A binder to this site on a 4Fe-4S ferredoxin from Acetobacterium faced a surface of mixed chemistry. Exposed leucine, isoleucine and proline side chains offered nonpolar area to bury, but they lay among charged and amide groups that are costly to strip of water without supplying a new partner.

Target sequence: MAKQWYPVIDYGTCISCGSCTEKCTHGVYDKEKAPSALVVYPDGCVDHCHGCGNLCPSGSITYSGDDTDWVPPNR

Starting nanobody (VHH): QVQLVESGGGLVQAGGSLRLSCAASGRTSDIDYNGWFRQAPGKERDIVAAIFISYDRTYYADSVKGRFTISRDNAKNTVYLQMNSLKPEDTAVYYCNAAYDDYDYYDYDPSWGQGTQVTVSS

All complexes were modeled, and every binding outcome was a prediction drawn from those models rather than a measurement. Numbering ran sequentially along each chain, not by an antibody scheme. Residues belong to the binder unless assigned to the target.

Initially, the first binding loop, CDR1, met the target's helical Leu55 and loop residues Pro57 and Asn74. CDR2 reached target Ile15, Cys17 and Glu22, while CDR3 and the framework also approached target Asn74. Each variant was built on and compared with the best design so far, called the reference.

## Variant 1

In p.Tyr33Val + p.Tyr103Phe + p.Asp104Asn, the CDR1 tyrosine being replaced had packed against target Leu55 and Pro57 and hydrogen-bonded to target Asn74. In CDR3, Tyr103 had only grazed target Lys23, and Asp104 target Gly51 and Asn54. The variant ranked far worse, with no reliable binding pose. Valine has neither tyrosine's reach nor its hydroxyl, making position 33 a plausible, though unisolated, cause.

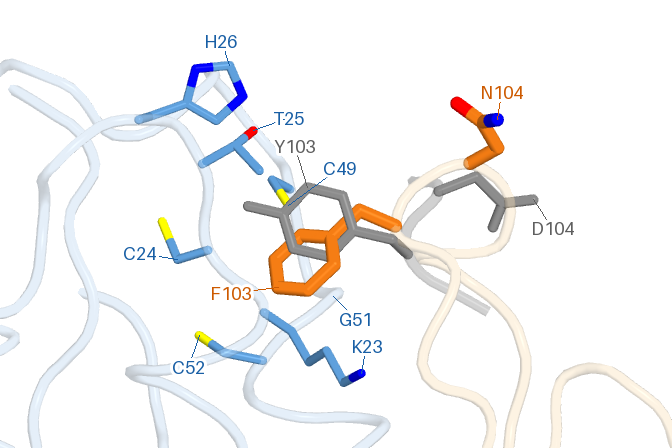
Replacements p.Tyr103Phe + p.Asp104Asn near target Lys23, His26 and Gly51, with old side chains gray, new ones orange and target residues blue. Throughout, dashed lines are the polar contacts of just the one model drawn; the discussion ignores those that don't recur across predictions.

## Variant 2

The set p.Ser54Asn + p.Asn97Ser + p.Tyr103Lys changed a CDR2 serine without a steady partner, an asparagine hydrogen-bonded to target Asn74, and the tyrosine near target Lys23. Predicted affinity decreased, and the complex could not be placed with confidence. A lysine beside target Lys23 might have been repelled, but the replacements could not be separated.

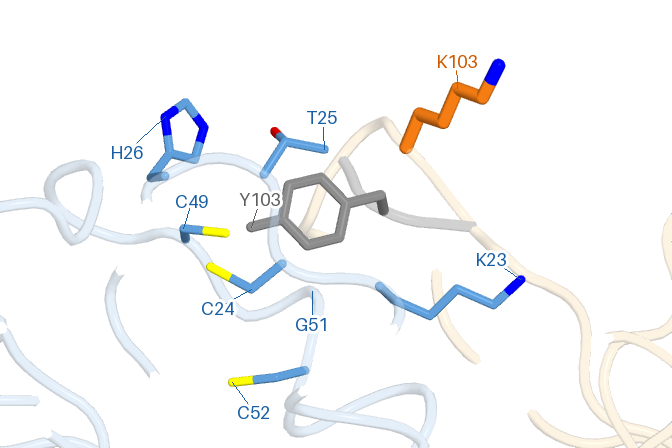
Replacement p.Tyr103Lys, laid onto the earlier design's pose, near target Lys23, His26 and Cys49.

## Variant 3

In p.Tyr33Trp + p.Asp107Tyr, the tyrosine spanning target Leu55, Pro57 and Asn74 was enlarged, and a CDR3 aspartate with no stable contact became aromatic. The ranking was essentially unchanged. Trp33 lay against target Pro57 and hydrogen-bonded to the backbone of target Leu55, while Tyr107 reached target Trp70. These gains perhaps only offset the lost bond to target Asn74.

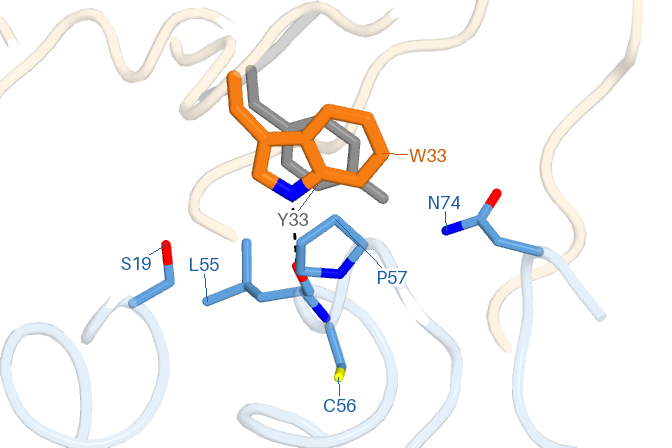
Replacement p.Tyr33Trp among target Leu55, Pro57 and Asn74.

## Variant 4

The same CDR1 replacement recurred in p.Tyr33Trp + p.Tyr59Asn, alongside a change to the CDR2 tyrosine resting on target Ile15. Predicted affinity fell sharply, and no dependable pose emerged. Since Trp33 had just been tolerated, suspicion fell on Asn59, whose small polar amide would cover an isoleucine poorly.

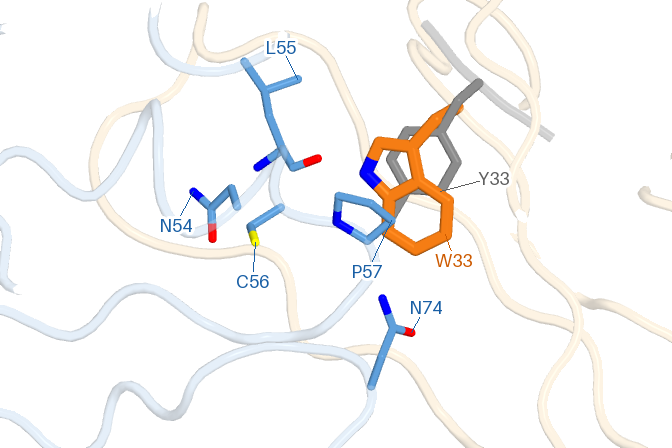
Replacement p.Tyr33Trp beside target Asn54, Leu55, Pro57 and Asn74.

## Variant 5

In p.Tyr33Trp + p.Tyr55Leu + p.Asp107Asn, the tryptophan was combined with changes to CDR2 Tyr55, which had packed on the target's helical Glu22, and to the unengaged Asp107. This variant ranked better and became the reference.

Trp33 again met target Pro57 and the target Leu55 backbone, binder Leu55 kept the contact with target Glu22, and Asn107 remained free. Elsewhere, Asp32 gained a hydrogen bond to target Ser19, while Ser54 bonded to target Lys23 and Tyr103 packed against it. The smaller leucine may have let the loops settle closer to this helix, although no replacement could be credited alone.

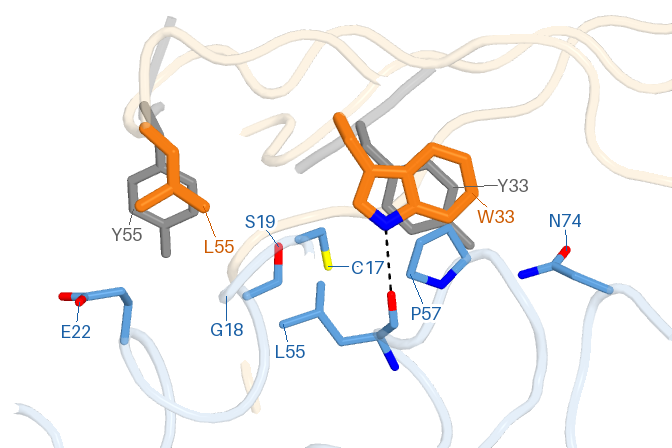
Replacements p.Tyr33Trp + p.Tyr55Leu with target Ser19, Glu22, Leu55 and Pro57.

## Variant 6

The combination p.Arg57Tyr + p.Tyr105Phe + p.Pro110Leu removed a CDR2 arginine that had bonded to the backbone of target Ser16 and lain against target Pro35. Tyr105 and Pro110 had merely brushed target Asn54 and Pro73, respectively. It ranked worse and lacked a trustworthy pose. A rigid ring may have been unable to imitate arginine's flexible reach toward the backbone.

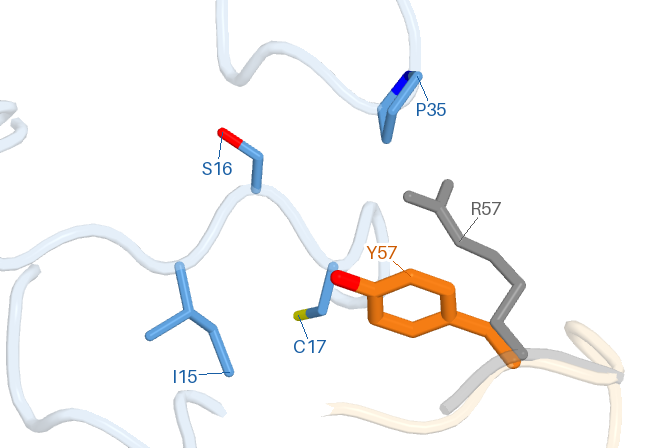
Replacement p.Arg57Tyr near target Ile15, Ser16, Cys17 and Pro35.

## Variant 7

In p.Asp32Glu + p.Trp33Ser + p.Tyr100Trp, the outgoing Asp32 had bonded to target Ser19, formed a salt bridge with target Lys23 and packed on target Leu55. Trp33 had engaged target Leu55 and Pro57, while Tyr100 scarcely reached that leucine. A large decrease in predicted affinity followed, without a credible pose. As in variant 1, shrinking residue 33 probably uncovered the nonpolar patch.

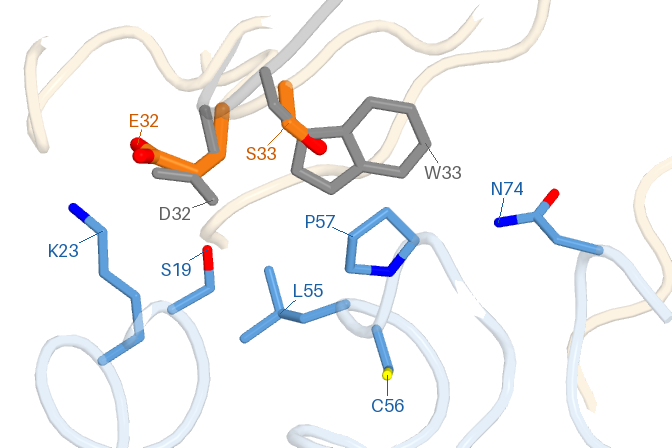
Replacements p.Asp32Glu + p.Trp33Ser near target Ser19, Lys23, Leu55 and Pro57.

## Variant 8

The set p.Phe52Met + p.Ala99Trp + p.Tyr108Ile altered packing residues: Phe52 on target Cys17 and Pro57, Ala99 on target Leu55, and Tyr108 on target Asn54 and Pro73. The design ranked far worse, and its placement was unresolved. Either the loss of aromatic faces or crowding by tryptophan in an alanine's space could have been responsible.

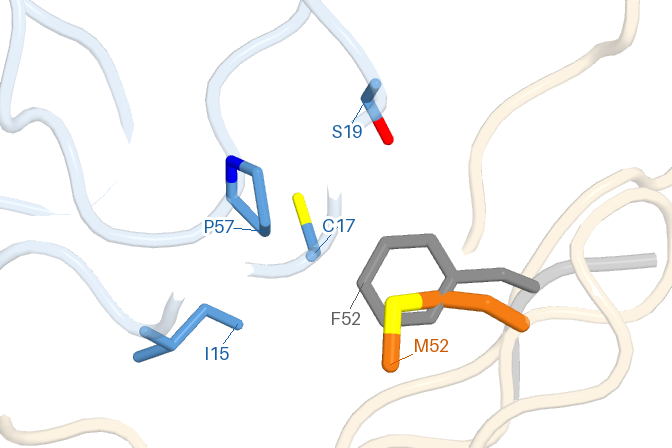
Replacement p.Phe52Met near target Ile15, Cys17, Ser19 and Pro57.

## Variant 9

Three tyrosines were exchanged in p.Tyr59Leu + p.Tyr103Trp + p.Tyr108Phe. Tyr59 had covered target Ile15; Tyr103 had lain against target Lys23, Cys24, Cys49, Gly51 and Cys52; and Tyr108 had met target Asn54 and Pro73. Predicted affinity dropped steeply, leaving no convincing pose. All the new side chains were hydrophobic, suggesting that shape or a hydroxyl mattered at one or more of these positions.

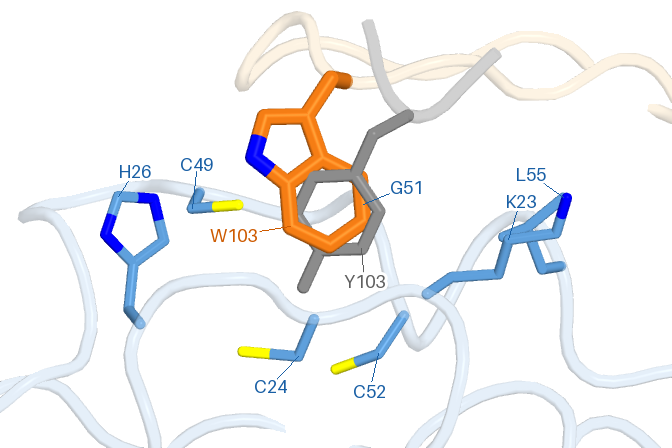
Replacement p.Tyr103Trp near target Lys23, Cys24, Cys49, Gly51 and Cys52.

## Variant 10

Within CDR2, p.Phe52Tyr + p.Ser54Asp + p.Leu55Pro changed the ring on target Cys17 and Pro57, the serine bonded to target Lys23, and the leucine on target Glu22. The variant ranked far below the reference, with no well-defined complex. Proline may have distorted the loop, or the added hydroxyl and carboxylate may have been poorly accommodated.

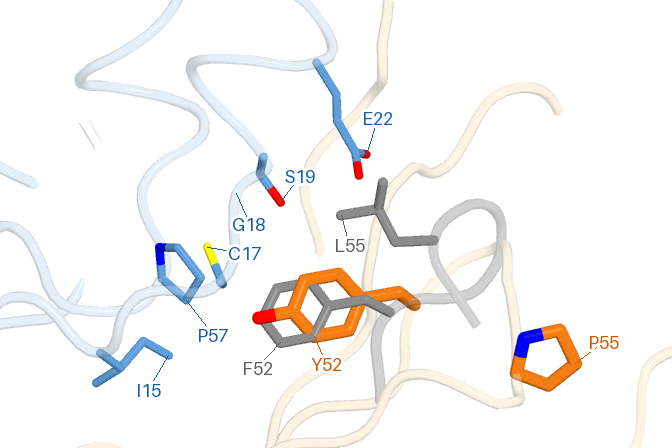
Replacements p.Phe52Tyr + p.Leu55Pro near target Cys17, Glu22 and Pro57.

## Variant 11

The pair p.Asp56Gly + p.Ala99Val involved a CDR2 aspartate without a steady partner and the CDR3 alanine touching target Leu55. Predicted affinity held roughly level, so neither was retained. Gly56 stayed unengaged, while Val99 packed on target Leu55, now joined by Trp33 and Tyr103. Trp33 also reached target Asn74, but Phe37 and Asn97 lost their contacts with it, so gains and losses apparently balanced.

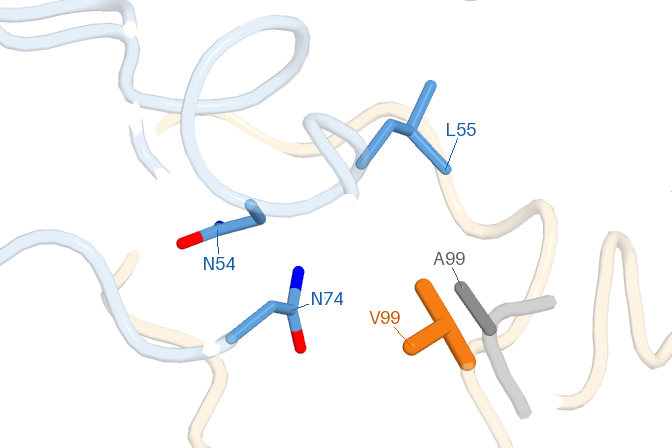
Replacement p.Ala99Val beside target Asn54, Leu55 and Asn74.

## Variant 12

In p.Trp33Tyr + p.Arg57Gln + p.Tyr105His, the residues replaced were the tryptophan at target Leu55 and Pro57, the arginine at target Ser16 and Pro35, and a tyrosine skimming target Asn54. The result ranked worse. Tyr33 recovered its original contacts, but Gln57 only grazed target Cys17 and His105 remained marginal. Tyr103 also lost its packing on target Lys23, Cys24 and Cys49. Weaker anchoring by both CDR2 and CDR3 was a reasonable explanation.

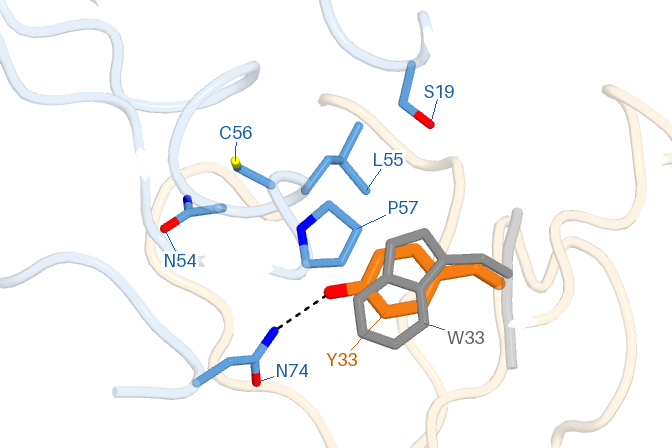
Replacement p.Trp33Tyr among target Leu55, Pro57 and Asn74.

## Variant 13

The CDR3 pair p.Ala99Val + p.Pro110Thr changed the alanine on target Leu55 and the proline at the fringe of target Pro73. Predicted affinity increased, and both replacements entered the reference.

The pose shifted. Val99 packed on target Leu55, Thr110 hydrogen-bonded to target Asn74, and Trp33 packed against both of those target residues. Framework Arg45 reached target Arg75, while Asp32 lost its bond to target Ser19 and Asp101 its salt bridge with target Lys23. Because Val99 had brought no gain alongside Gly56, threonine was the likelier contributor, supplying a hydroxyl that proline lacks, although it was never tested alone.

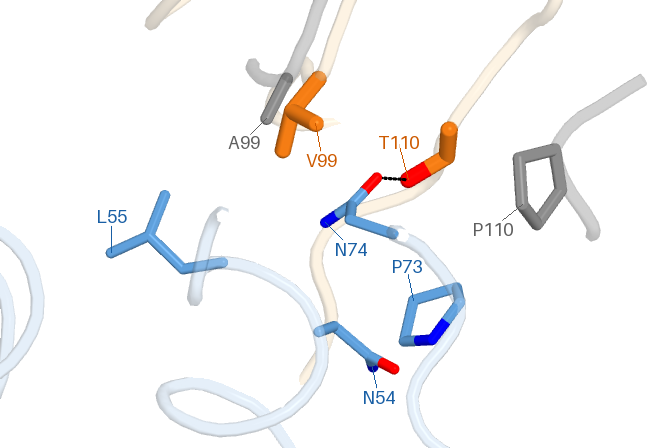
Replacements p.Ala99Val + p.Pro110Thr with target Asn54, Leu55, Pro73 and Asn74.

## Variant 14

In p.Tyr59Asp + p.Tyr105Arg + p.Tyr106His, the outgoing tyrosines had, respectively, covered target Ile15, brushed target His26 and packed on target Val46. This design ranked far worse. Asp59 met target Cys17 instead, Arg105 and His106 found no steady partners, and Tyr108 lost its contacts with target Gly51 and Asn54. New contacts from Arg45, Ile47 and Phe52 did not compensate. Trading aromatic cover for polar groups probably left the target's aliphatic side chains exposed.

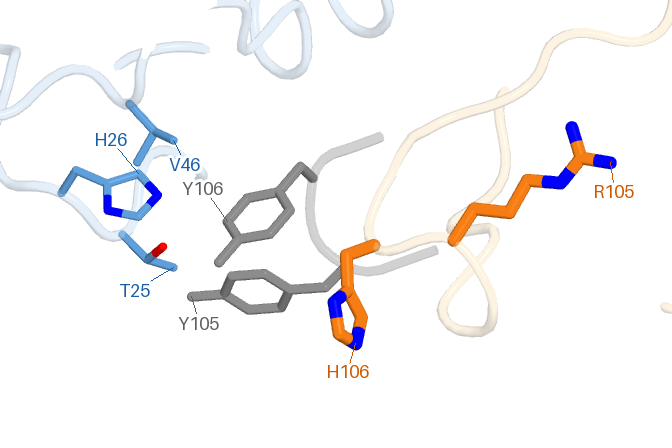
Replacements p.Tyr105Arg + p.Tyr106His near target Thr25, His26 and Val46.

## Variant 15

Three aspartates changed in p.Asp32Glu + p.Asp101Glu + p.Asp109Ser. Asp32 had formed a salt bridge with target Lys23 and packed on target Leu55, whereas the CDR3 pair had no steady contacts. The variant ranked better and was carried forward as the reference.

Glu32 kept both interactions and added packing against target Lys23, plausibly through its extra methylene. Glu101 and Ser109 remained unengaged, and Tyr106 left target Val46. Glu32 offered the most visible explanation, though indirect effects of the other replacements could not be excluded.

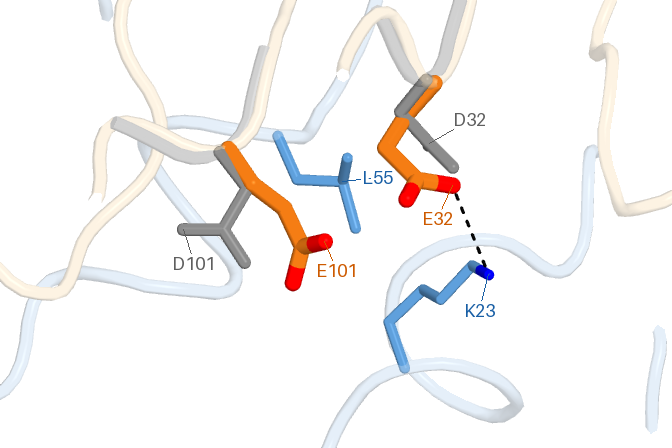
Replacements p.Asp32Glu + p.Asp101Glu near target Lys23 and Leu55.

## Variant 16

The pair p.Val99Tyr + p.Asn107Ile replaced the valine on target Leu55 and an asparagine that by now hydrogen-bonded to target Asn54. Predicted affinity decreased greatly. Tyr99 touched target Asn54 and Leu55, but Ile107 had no stable partner. Trp33 lost its packing on target Leu55 and Asn74, and Arg45 left target Arg75. The bulky ring may have displaced its neighbors, while isoleucine could not reproduce the amide's hydrogen bond.

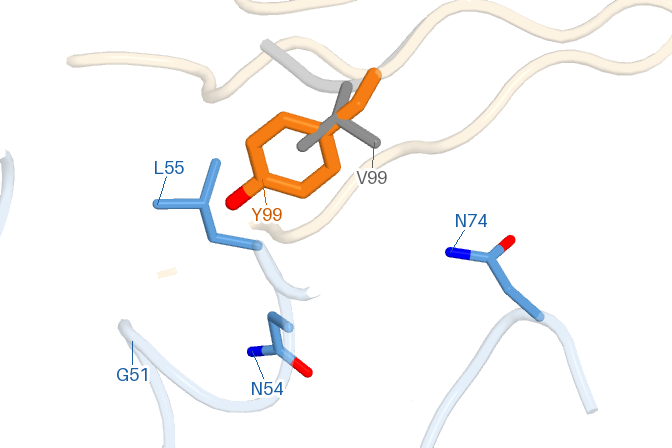
Replacement p.Val99Tyr among target Gly51, Asn54, Leu55 and Asn74.

## Variant 17

In p.Glu32Thr + p.Asn97Thr, threonines replaced the glutamate at target Lys23 and Leu55 and the asparagine bonded to target Asn74. The ranking scarcely moved, and the reference stood. Thr32 kept only packing on target Lys23, and Thr97 had no steady contact. Ser54 switched its bond from target Lys23 to Glu22, binder Leu55 reached target Gly18, and Tyr108 met target Lys23. This rearrangement may have compensated; neither lost polar interaction appeared indispensable.

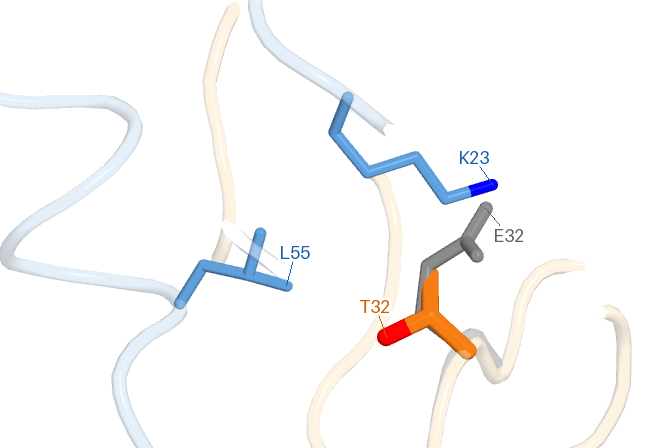
Replacement p.Glu32Thr beside target Lys23 and Leu55.

## Variant 18

The CDR2 set p.Phe52Tyr + p.Leu55Glu + p.Arg57Gln changed the ring on target Cys17 and Pro57, the leucine on target Ser19 and Glu22, and the arginine now bonded to the target Cys17 backbone. Predicted affinity declined. Gln57 preserved that bond, but Tyr52 lost target Pro57, Glu55 disengaged, and Ser54 lost target Lys23. Added contacts from framework Ile47 and Trp112 were insufficient. Repulsion between Glu55 and target Glu22, together with poorer ring packing, was a likely cause.

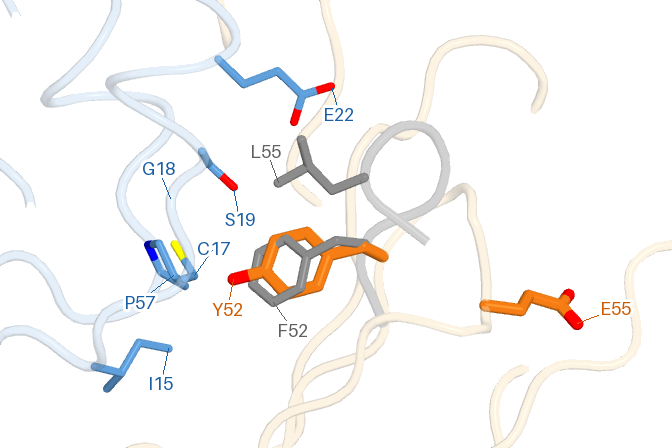
Replacements p.Phe52Tyr + p.Leu55Glu near target Cys17, Ser19, Glu22 and Pro57.

## The resulting design and the demands of the site

Variant 15 was the best overall, carrying p.Asp32Glu + p.Tyr33Trp + p.Tyr55Leu + p.Ala99Val + p.Asp101Glu + p.Asp107Asn + p.Asp109Ser + p.Pro110Thr. It ranked far better than the starting nanobody, although its modeled interface was only moderately confident.

Final sequence: QVQLVESGGGLVQAGGSLRLSCAASGRTSDIEWNGWFRQAPGKERDIVAAIFISLDRTYYADSVKGRFTISRDNAKNTVYLQMNSLKPEDTAVYYCNAVYEDYDYYNYSTSWGQGTQVTVSS

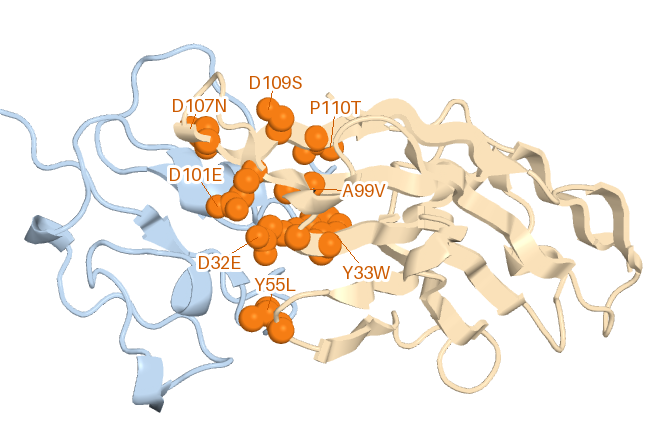
The whole final complex, with the target pale blue, the binder pale orange and side chains that differ from the start shown as orange spheres.

The predictions favored close nonpolar cover of target Leu55 and Pro57, provided by a large aromatic at binder position 33, a compact residue at 99, Phe52 and Tyr108. Along the neighboring target loop, they favored Tyr59 over Ile15 and Arg57 reaching the backbone near Cys17.

Around this core, the preferred design placed hydrogen-bonding side chains at 107, facing target Asn54, and at 110, facing target Asn74. Glu32 and Ser54 complemented target Lys23, and an uncharged leucine at 55 lay against target Glu22. The salt bridge from 32 and the bond from Asn97 appeared negotiable.

Because replacements were always tested together, the warnings were inferences. The predictions disfavored small residues at 33, bulky aromatics at 99, and proline or an acid at 55. Every variant that replaced Phe52, Arg57, Tyr59, Tyr103, Tyr105 or Tyr108 also ranked worse, so the models favored leaving these in place and refining the contacts around them.